The target is outer arm dynein light chain 1 from Trifolieae, given here as a sequence that may be only one of its domains.

Target sequence: MSNIIGDLREKAKVRVTGTVTGGTDGSSRVQWYKSYLSTLDENNLAALSTSTAVAKAFRIPPGAIGCYIVAKFTPMSPDGRSGEPTFVISDRTIECREG

Starting antibody Fv, with the heavy chain (H:) and light chain (L:) each numbered sequentially from its first residue: VH: QVQLPESGPRLVKPSETLSLTCSVSGESISSSDHFWTWIRQHPGKGLEWIGNIYDNGYTQYSPSLKTRLTISIDTSKNQFYLRLNSATAADTAVYYCARGDKYRKGRLSANTGMAVWGQGTTVTVSS VL: DIVMTQSPLSLPVTPGEPASISCRSSQSLLSEFGHNFLDWYLQKPGQSPQLLIYLASNRASGVPDRFSGSGSGTYFTLKISRVEAEDVGVYYCMQSLQSPYTFGQGTKVEIK

Here is the predicted structure of the unmutated complex.
């Protein structure tokens, strides 16, 4: 089961799964990136979003076509403490909507 | 031990294509742990990055050369290539190929510079 | 493009004494994940460049411990604690945070 739920096409909405978040996401944050590589290379990630609440779905922009999408999940406790981020990458590249 | 000899014509006529081969020995070019790089050095000058290629064919090019530049990879031959069209005297340089490495920390990796270099080949663009 | 500026451009040294080279970048080289994408290379006379330091402060394999790198953001330093005759050549800093990768102009180190 992919840790990213949603259609991997431009303009489609995606979100991280409850398995990634542990089912409790409170104040936790997610930020979305693209990668031209199937690996998580720090200097080859390009941000597609700001940090947002986990519940907010992310709409894949056309600029992500041909790229993998990556979610950085940062667990946050209610008192503002952040945990170690978790990264997940899509299992295939983003397709055109009619492709 | 890993070696990266460069080869190709040492004299190129203006307007023709500069073509070089980097032959990788001692390891497979098909590796997600590395990136493959061309660098040049003009006579008496410093180093200039030309571009990178990854084993999946993804490339990054210097913007100043991009319109004339092709970097390609052939994993079955364990080689990657430089092609620079419409050569001019300004392209006269020593050309190096190099292997870039990656540092891994958990799921993330970071490029860690070019740890292995070829010996360099001088290309002169002249009539 | 990120501009890399080295100082000094020429550095005469006496063997056994320390030496220091600085490198400034026109933009921060510190990634959001905490790494500074700054490398140091040495090109000895007649040789290919060799990697000395990666990610600002990590010595490459086989590099003697008299070489050390430090700095963060826009200012970086390479230090040689005791210069040896074999350390002569041109030293380059390079950033790999973003394409195009760019080098400093070089620092020529020579015995005075």
């Amino acid at each position: 089961m992919s840790n990213i739920i949603g259609d991997l096409r431009e303009k489609a909405k995606v979100r991280v799964t409850g398995t990634v978040t542990g089912g409790t996401d409170g104040s936790s944050r997610v930020q979305w990136y693209k990668s031209y590589l199937s690996t998580l290379d720090e200097n080859n990630l390009a941000a597609l979003s700001t940090s947002t609440a986990v519940a907010k779905a992310f709409r894949i922009p056309p600029g992500a076509i041909g790229c993998y999408i990556v979610a950085k999940f940062t667990p946050m406790s209610p008192d503002g403490r952040s945990g170690e981020p978790t990264f997940v990458i899509s299992d295939r590249t983003i397709e055109c909507r009619e492709g | 031990q890993v070696q990266l000899p460069e080869s190709g014509p040492r004299l190129v006529k203006p307007s023709e294509t500069l073509s070089l081969t980097c032959s990788v020995s001692g390891e497979s070019i098909s590796s997600s742990d590395h990136f493959w790089t061309w660098i040049r050095q003009h006579p008496g000058k410093g180093l200039e990055w030309i571009g990178n290629i990854y084993d999946n064919g993804y490339t990054q090019y210097s913007p100043s050369l991009k319109t004339r530049l092709t970097i390609s990879i052939d994993t079955s031959k364990n080689q990657f290539y430089l092609r620079l069209n419409s050569a001019t005297a300004a392209d006269t340089a020593v050309y190096y190929c190099a292997r870039g490495d990656k540092y891994r920390k958990g799921r993330l990796s970071a490029n860690t510079g070019m740890a292995v270099w070829g010996q360099g080949t001088t290309v002169t663009v002249s009539s | 493009d990120i501009v890399m500026t080295q100082s000094p451009l020429s550095l005469p040294v006496t063997p056994g004494e320390p030496a220091s080279i600085s490198c400034r970048s026109s933009q921060s080289l510190l990634s959001e994940f905490g790494h500074n994408f700054l490398d140091w290379y040495l090109q000895k006379p007649g040789q290919s460049p060799q990697l000395l330091i990666y990610l600002a402060s990590n010595r490459a394999s086989g590099v003697p411990d008299r070489f050390s790198g430090s700095g963060s953001g826009t200012y970086f330093t390479l230090k040689i604690s005791r210069v040896e005759a074999e350390d002569v050549g041109v030293y380059y800093c390079m950033q790999s945070l973003q394409s195009p990768y760019t080098f400093g102009q070089g620092t020529k180190v020579e015995i005075k």

Every structure below, and every rise, fall or tie in binding, is a computational estimate rather than a measurement, so whether any of these designs really binds is unknown.

Round 1 makes three mutations to the starting design: H:Y58→K in CDR-H2, H:S109→F in CDR-H3 and L:F33→H in CDR-L1. The modelled interface deteriorates, and the starting design remains the parent sequence. H:Y58 lies against target Y36 and L37, but K58 keeps only Y36. H:F109 retains the backbone hydrogen bonds to target L40 and E42 while losing the serine's bond to D41. L:F33 sits among target Y33, E42, L45 and F87; H33 gives up Y33 and L45 and gains K72. A likely reason is that smaller or more polar side chains cover the target's nonpolar surface less well, though the three effects can't be separated.

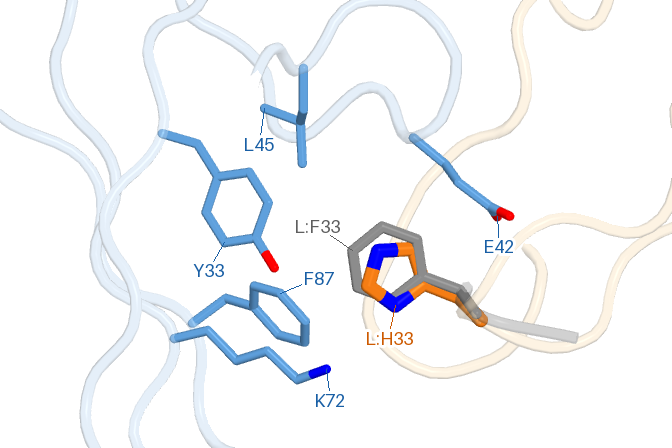
L:F33→H in close-up, with the old side chain in gray, the new one in orange and target residues Y33, E42, L45, K72 and F87 in blue. In every panel, a dashed line is a polar contact in that particular model; the text follows the consensus of the predictions, so the two can differ.

Round 2 combines H:D55→Y in CDR-H2, H:N111→Q in CDR-H3 and L:F37→N in CDR-L1. Predicted affinity rises, and all three mutations enter the parent sequence. H:D55 has no lasting contact with the target, whereas Y55 hydrogen-bonds to target S38, at both its side chain and its backbone. H:Q111 still touches N43, as N111 does, and adds hydrogen bonds to D41 and, through its own backbone, to N43. L:F37 rests on target E42 and N43; N37 instead hydrogen-bonds to N43. The gain plausibly comes from polar side chains meeting a polar stretch of the target, but no single mutation can be credited.

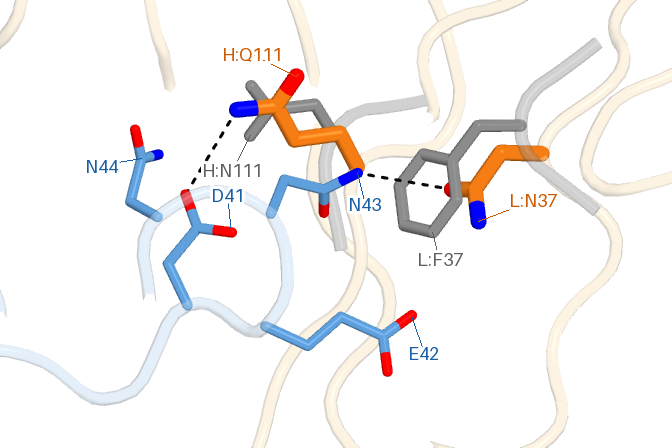
H:N111→Q and L:F37→N beside target residues D41, E42, N43 and N44.

Round 3 tries H:Y54→H and H:Y55→N in CDR-H2 with H:L108→A in CDR-H3. By the score the variant is far inferior, so the parent sequence stands. H:H54 still touches target L37 but loses the hydrogen bond that Y54 makes to N44. H:N55 makes no lasting contact, so the bonds to S38 vanish. H:L108 nestles against target L40, E42 and F87, and A108 reaches only L40. A new salt bridge from L:E32 to target K72 does not rescue the design. Loss of side-chain size at all three positions probably contributes.

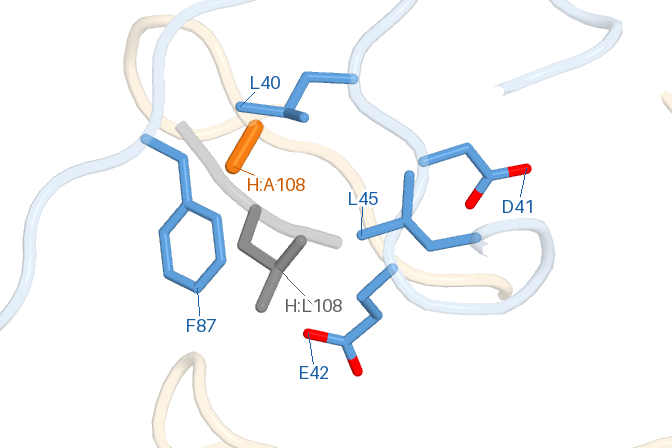
H:L108→A near target residues L40, D41, E42, L45 and F87.

Round 4 pairs H:Y55→L in CDR-H2 and H:K102→Y in CDR-H3 with L:F33→R in CDR-L1. Predicted affinity falls, and the parent sequence is unchanged. H:L55 cannot form the hydrogen bonds to target S38. H:K102 has a salt bridge with target D41, which Y102 replaces with a hydrogen bond and surface contact. L:R33 stays beside E42 and F87 but leaves Y33 and L45. The positive charge of R33 near acidic E42 might look attractive, yet it probably does not repay the lost aromatic contact.

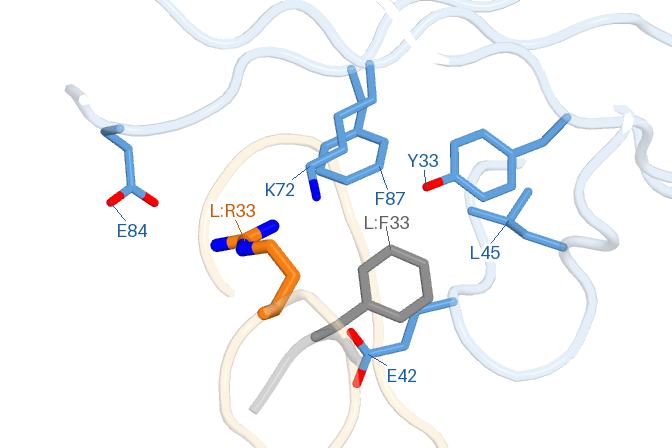
L:F33→R near target residues Y33, E42, L45, K72, E84 and F87.

Round 5 brings together H:Y55→G and H:N56→S in CDR-H2 and H:A110→E in CDR-H3. The modelled interface deteriorates sharply, and nothing is carried forward. The variant's placement on the target is too uncertain to read new contacts, so only the parent's can be weighed: Y55 bonded to target S38, N56 hydrogen-bonded to the backbone of Y36, and A110 resting on E42. One plausible contribution is charge, since E110 would put a second acid close to target E42.

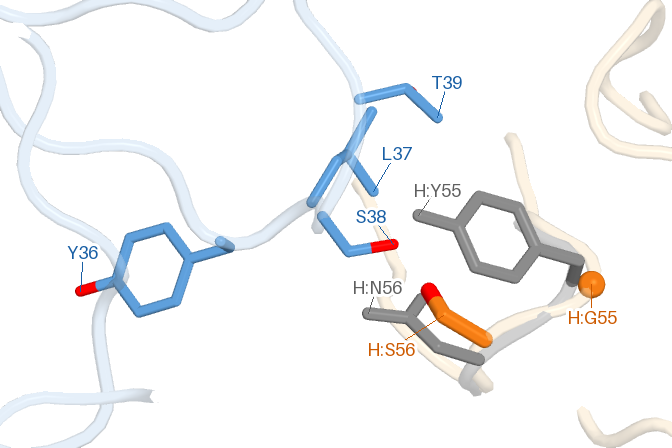
H:Y55→G and H:N56→S, laid onto the earlier design's pose, near target residues Y36, L37, S38 and T39.

Round 6 consists of H:Y55→F in CDR-H2, H:K102→I in CDR-H3 and L:F33→L in CDR-L1. The result is far inferior by the score, leaving the parent sequence in place. Again the model gives no dependable view of the variant's contacts. What is at stake is clearer: F55 lacks the hydroxyl of Y55, which bonds to target S38, and I102 has no charge to pair with D41. Losing polar partners is a reasonable suspicion, while L33 also removes an aromatic ring from the Y33, E42, L45 and F87 site.

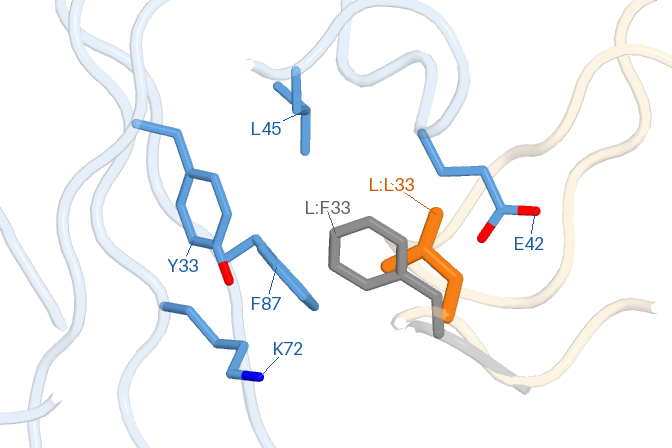
L:F33→L, laid onto the earlier design's pose, near target residues Y33, E42, L45, K72 and F87.

Round 7 is a single mutation, L:S31→I in CDR-L1. Predicted affinity falls steeply, and S31 is kept. Because nothing else changes, the loss belongs to this mutation. In the parent sequence S31 only grazes target E42, and the variant's own contacts cannot be modelled reliably. The bulkier, nonpolar isoleucine may simply suit this spot beside an acid poorly.

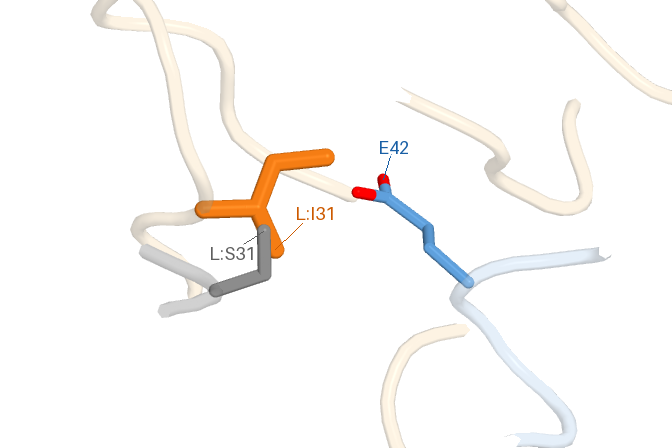
L:S31→I, laid onto the earlier design's pose, near target residue E42.

Round 8 joins H:A110→P in CDR-H3 to L:F33→L and L:N37→T in CDR-L1. The modelled interface is much worse, and the parent sequence holds. H:P110 has only a faint touch on target E42 and N43. L:L33 keeps E42 and F87 but loses Y33 and L45, and T37 drops the hydrogen bond that N37 makes to N43. Nearby, L:H35 also loses its hold on E42. The smaller, non-aromatic side chain at L:33 is one probable weakness among several.

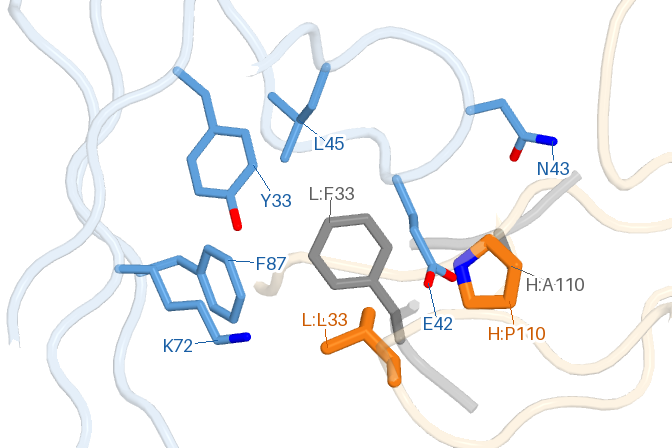
H:A110→P and L:F33→L near target residues Y33, E42, N43, L45, K72 and F87.

Round 9 places leucine at three heavy-chain positions: H:N56→L and H:Y58→L in CDR-H2, and H:K102→L in CDR-H3. By the score this is far inferior, and the parent sequence survives. No trustworthy contacts can be read for the variant. In the parent sequence N56 hydrogen-bonds to the backbone of target Y36, Y58 covers Y36 and L37, and K102 pairs with D41. Leucine can supply neither the hydrogen bond nor the charge, which probably matters here.

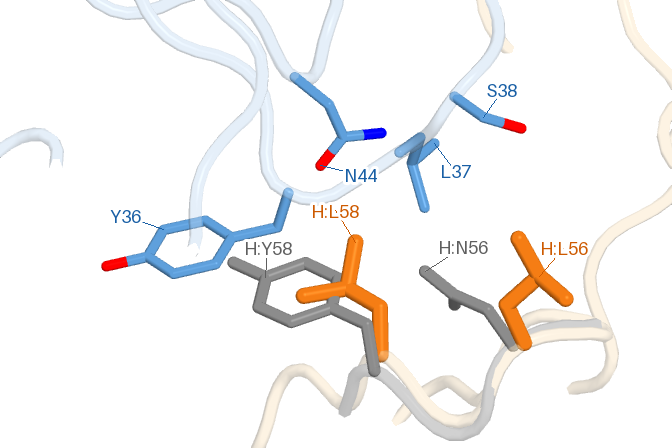
H:N56→L and H:Y58→L, laid onto the earlier design's pose, near target residues Y36, L37, S38 and N44.

Round 10 tests H:A110→V in CDR-H3 alone. Predicted affinity rises, and V110 joins the parent sequence. The gain can be assigned to this mutation, although the listed contact is the same before and after: both side chains rest on target E42. Valine's modest extra nonpolar bulk may fill the space a little better, but the contacts do not prove it.

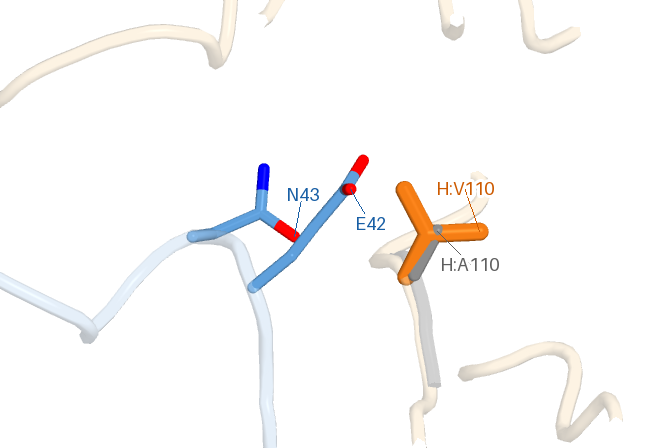
H:A110→V near target residues E42 and N43.

Round 11 changes H:S31→T and H:H34→Y in CDR-H1 and H:A115→G in CDR-H3. The score is essentially level with the parent sequence, which is retained. None of these positions has a lasting contact with the target before or after mutation, which fits the absence of a clear effect.

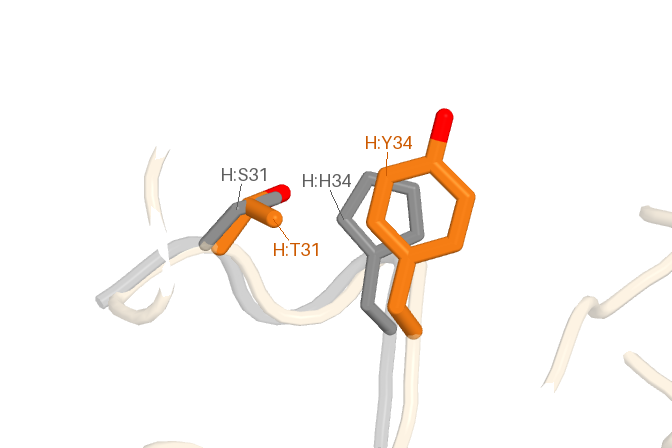
H:S31→T and H:H34→Y in close-up, with no target residue near enough to be drawn.

Round 12 keeps two of those mutations, H:H34→Y and H:A115→G, and adds H:Y103→E in CDR-H3, leaving H:S31 as it was. The modelled interface improves, and all three mutations are carried forward. None of the three residues touches the target, though H:R107 nearby now lies against target F87. Comparison with the previous round points towards Y103→E, but S31→T is also absent here, so the credit is not fully isolated. The direct contacts do not explain the gain.

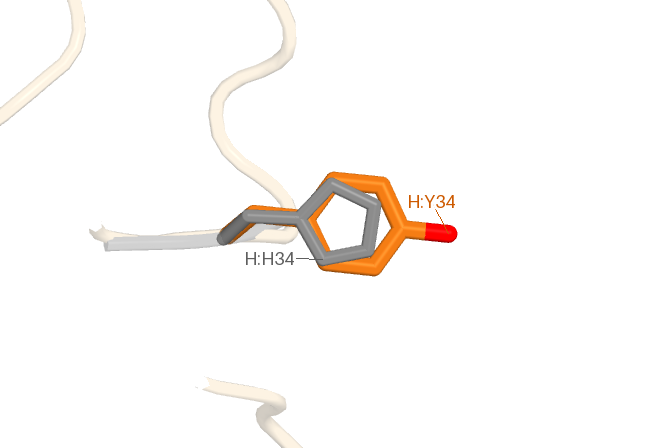
H:H34→Y in close-up, with no target residue near enough to be drawn.

Round 13 alters three CDR-H3 neighbours: H:L108→V, H:V110→S and H:Q111→T. Predicted affinity drops heavily, and the parent sequence stays put. V108 loses contact with target E42 while keeping L40 and F87. S110 actually gains a hydrogen bond to E42, and T111 bonds to N43 but no longer to D41. The smaller side chains probably give up more than that new polar contact returns.

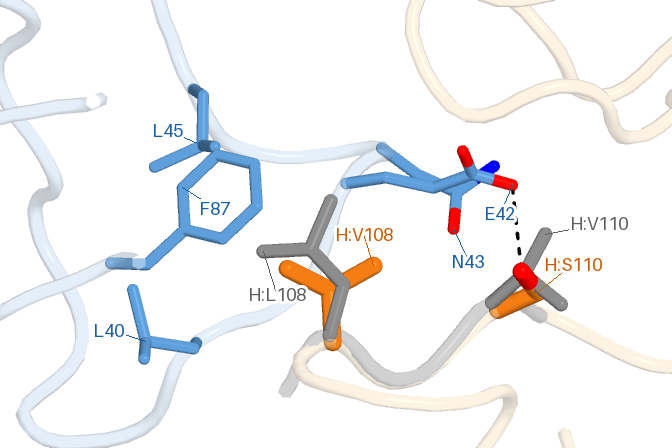
H:L108→V and H:V110→S near target residues L40, E42, N43, L45 and F87.

Round 14 uses H:Y54→L in CDR-H2 with H:L108→V and H:V110→L in CDR-H3. Again the variant is far inferior by the score, and none of it is adopted. L54 still meets target L37 but has no hydrogen bond to N44. V108 retains just a weak touch on L40, while L110 remains against E42. H:Y55, though unmutated, loses its bonds to S38. Replacing tyrosine's polar hydroxyl with a purely nonpolar side chain is a likely part of the cost.

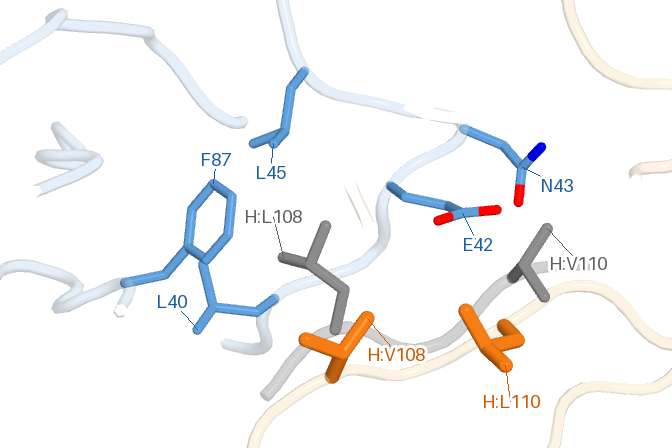
H:L108→V and H:V110→L near target residues L40, E42, N43, L45 and F87.

Round 15 mutates H:K102→N and H:R107→G in CDR-H3 and L:F33→D in CDR-L1. The modelled interface deteriorates markedly, so the parent sequence remains. The variant's contacts are too uncertain to interpret. The parent sequence has K102 paired with target D41, R107 against F87, and F33 among Y33, E42, L45 and F87. Charge offers a plausible reason: N102 loses the positive partner for D41, and D33 brings a negative group towards E42.

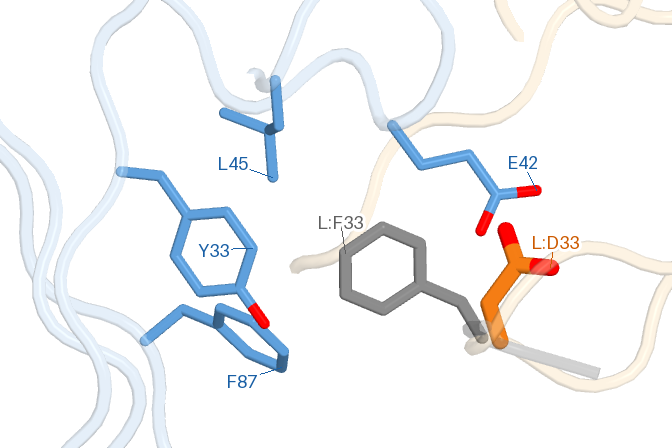
L:F33→D, laid onto the earlier design's pose, near target residues Y33, E42, L45 and F87.

Round 16 returns to CDR-L1 with L:S31→Y alone. Predicted affinity falls a long way, and S31 stays. Y31 looks productive locally, resting on target E42 and hydrogen-bonding to the backbone of E42 and L45. Elsewhere, however, H:S109 loses its side-chain bond to the backbone of L40, and H:Q111 loses its bond to D41. The large side chain may disturb the neighbouring fit, costing more than it adds.

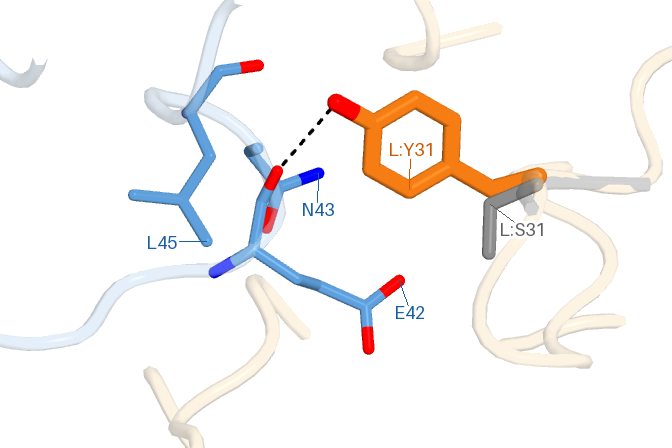
L:S31→Y near target residues E42, N43 and L45.

Round 17 makes one mutation, L:N37→R in CDR-L1. The variant is inferior by the score, and N37 is retained. R37 keeps the hydrogen bond to target N43, adds contact with it and forms a salt bridge with E42. These contacts alone would suggest a gain, so they do not explain the predicted loss.

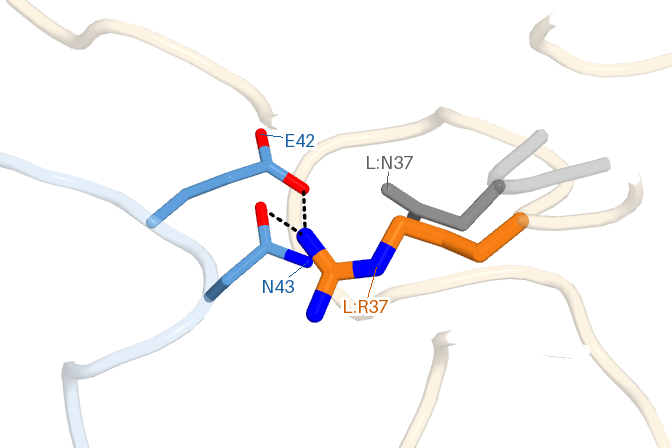
L:N37→R near target residues E42 and N43.

Round 18 combines H:Y54→S in CDR-H2, H:L108→F in CDR-H3 and L:F33→H in CDR-L1. The modelled interface is far worse, and the parent sequence is kept. S54 barely meets target L37 and loses N44. F108 holds L40, E42 and F87 and gains L45, whereas H33 loses Y33 and L45. Hydrogen bonds from H:Q60 to N44 and from H:S109 to the backbone of L40 also disappear. The added aromatic bulk at H:108 evidently does not offset the other losses, and may contribute to them.

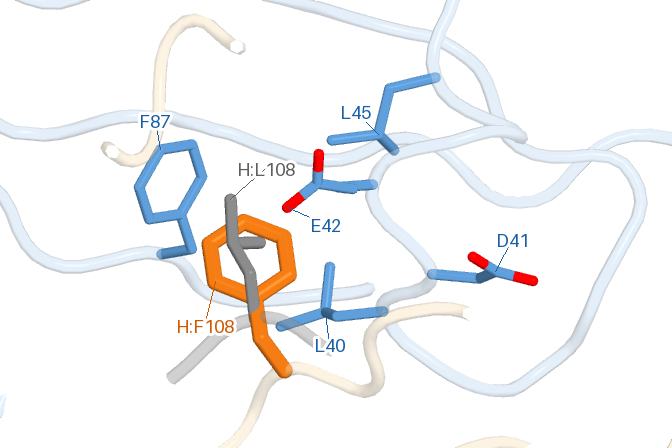
H:L108→F near target residues L40, D41, E42, L45 and F87.

The best design overall is therefore the parent sequence set in round 12, predicted to be far better than the start. It carries H:H34→Y, H:D55→Y, H:Y103→E, H:V110 in place of A, H:N111→Q, H:A115→G and L:F37→N.

Final design, heavy chain then light chain: VH: QVQLPESGPRLVKPSETLSLTCSVSGESISSSDYFWTWIRQHPGKGLEWIGNIYYNGYTQYSPSLKTRLTISIDTSKNQFYLRLNSATAADTAVYYCARGDKERKGRLSVQTGMGVWGQGTTVTVSS VL: DIVMTQSPLSLPVTPGEPASISCRSSQSLLSEFGHNNLDWYLQKPGQSPQLLIYLASNRASGVPDRFSGSGSGTYFTLKISRVEAEDVGVYYCMQSLQSPYTFGQGTKVEIK

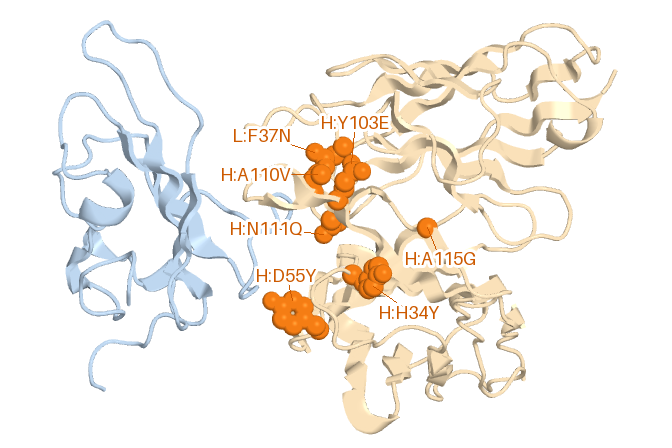
The whole final complex, with the target in pale blue, the binder in pale orange and the side chains that differ from the start as orange spheres.

For this target, the predictions favor a binder that matches a mixed surface: nonpolar patches around L37, L40 and F87, beside the polar and acidic run from D41 to N44. In CDR-H2, they favor tyrosine at H:54 and H:55, where a ring and a hydroxyl serve L37, N44 and S38, along with N56 and Y58 facing Y36 and L37. In CDR-H3, they favor a positive K102 opposite D41, a mid-sized nonpolar L108 against L40 and F87, and Q111 for D41 and N43. Every replacement tried at these parent positions loses, but always in company, so each residue's own share stays uncertain. V110 has firmer support, having improved the prediction alone.

In CDR-L1, the predictions favor an aromatic, uncharged F33 beside Y33, L45 and F87, again with the doubt that its replacements came in combinations. Two lessons there rest on single mutations: keep S31 small, since both I and Y are heavily penalized, and keep N37 rather than R. What to avoid, then, is bulk at L:31, an acid facing E42, and the loss of positive charge opposite D41. Nor should a new hydrogen bond or salt bridge be taken as a gain in itself, because L:Y31 and L:R37 both add contacts and still score worse.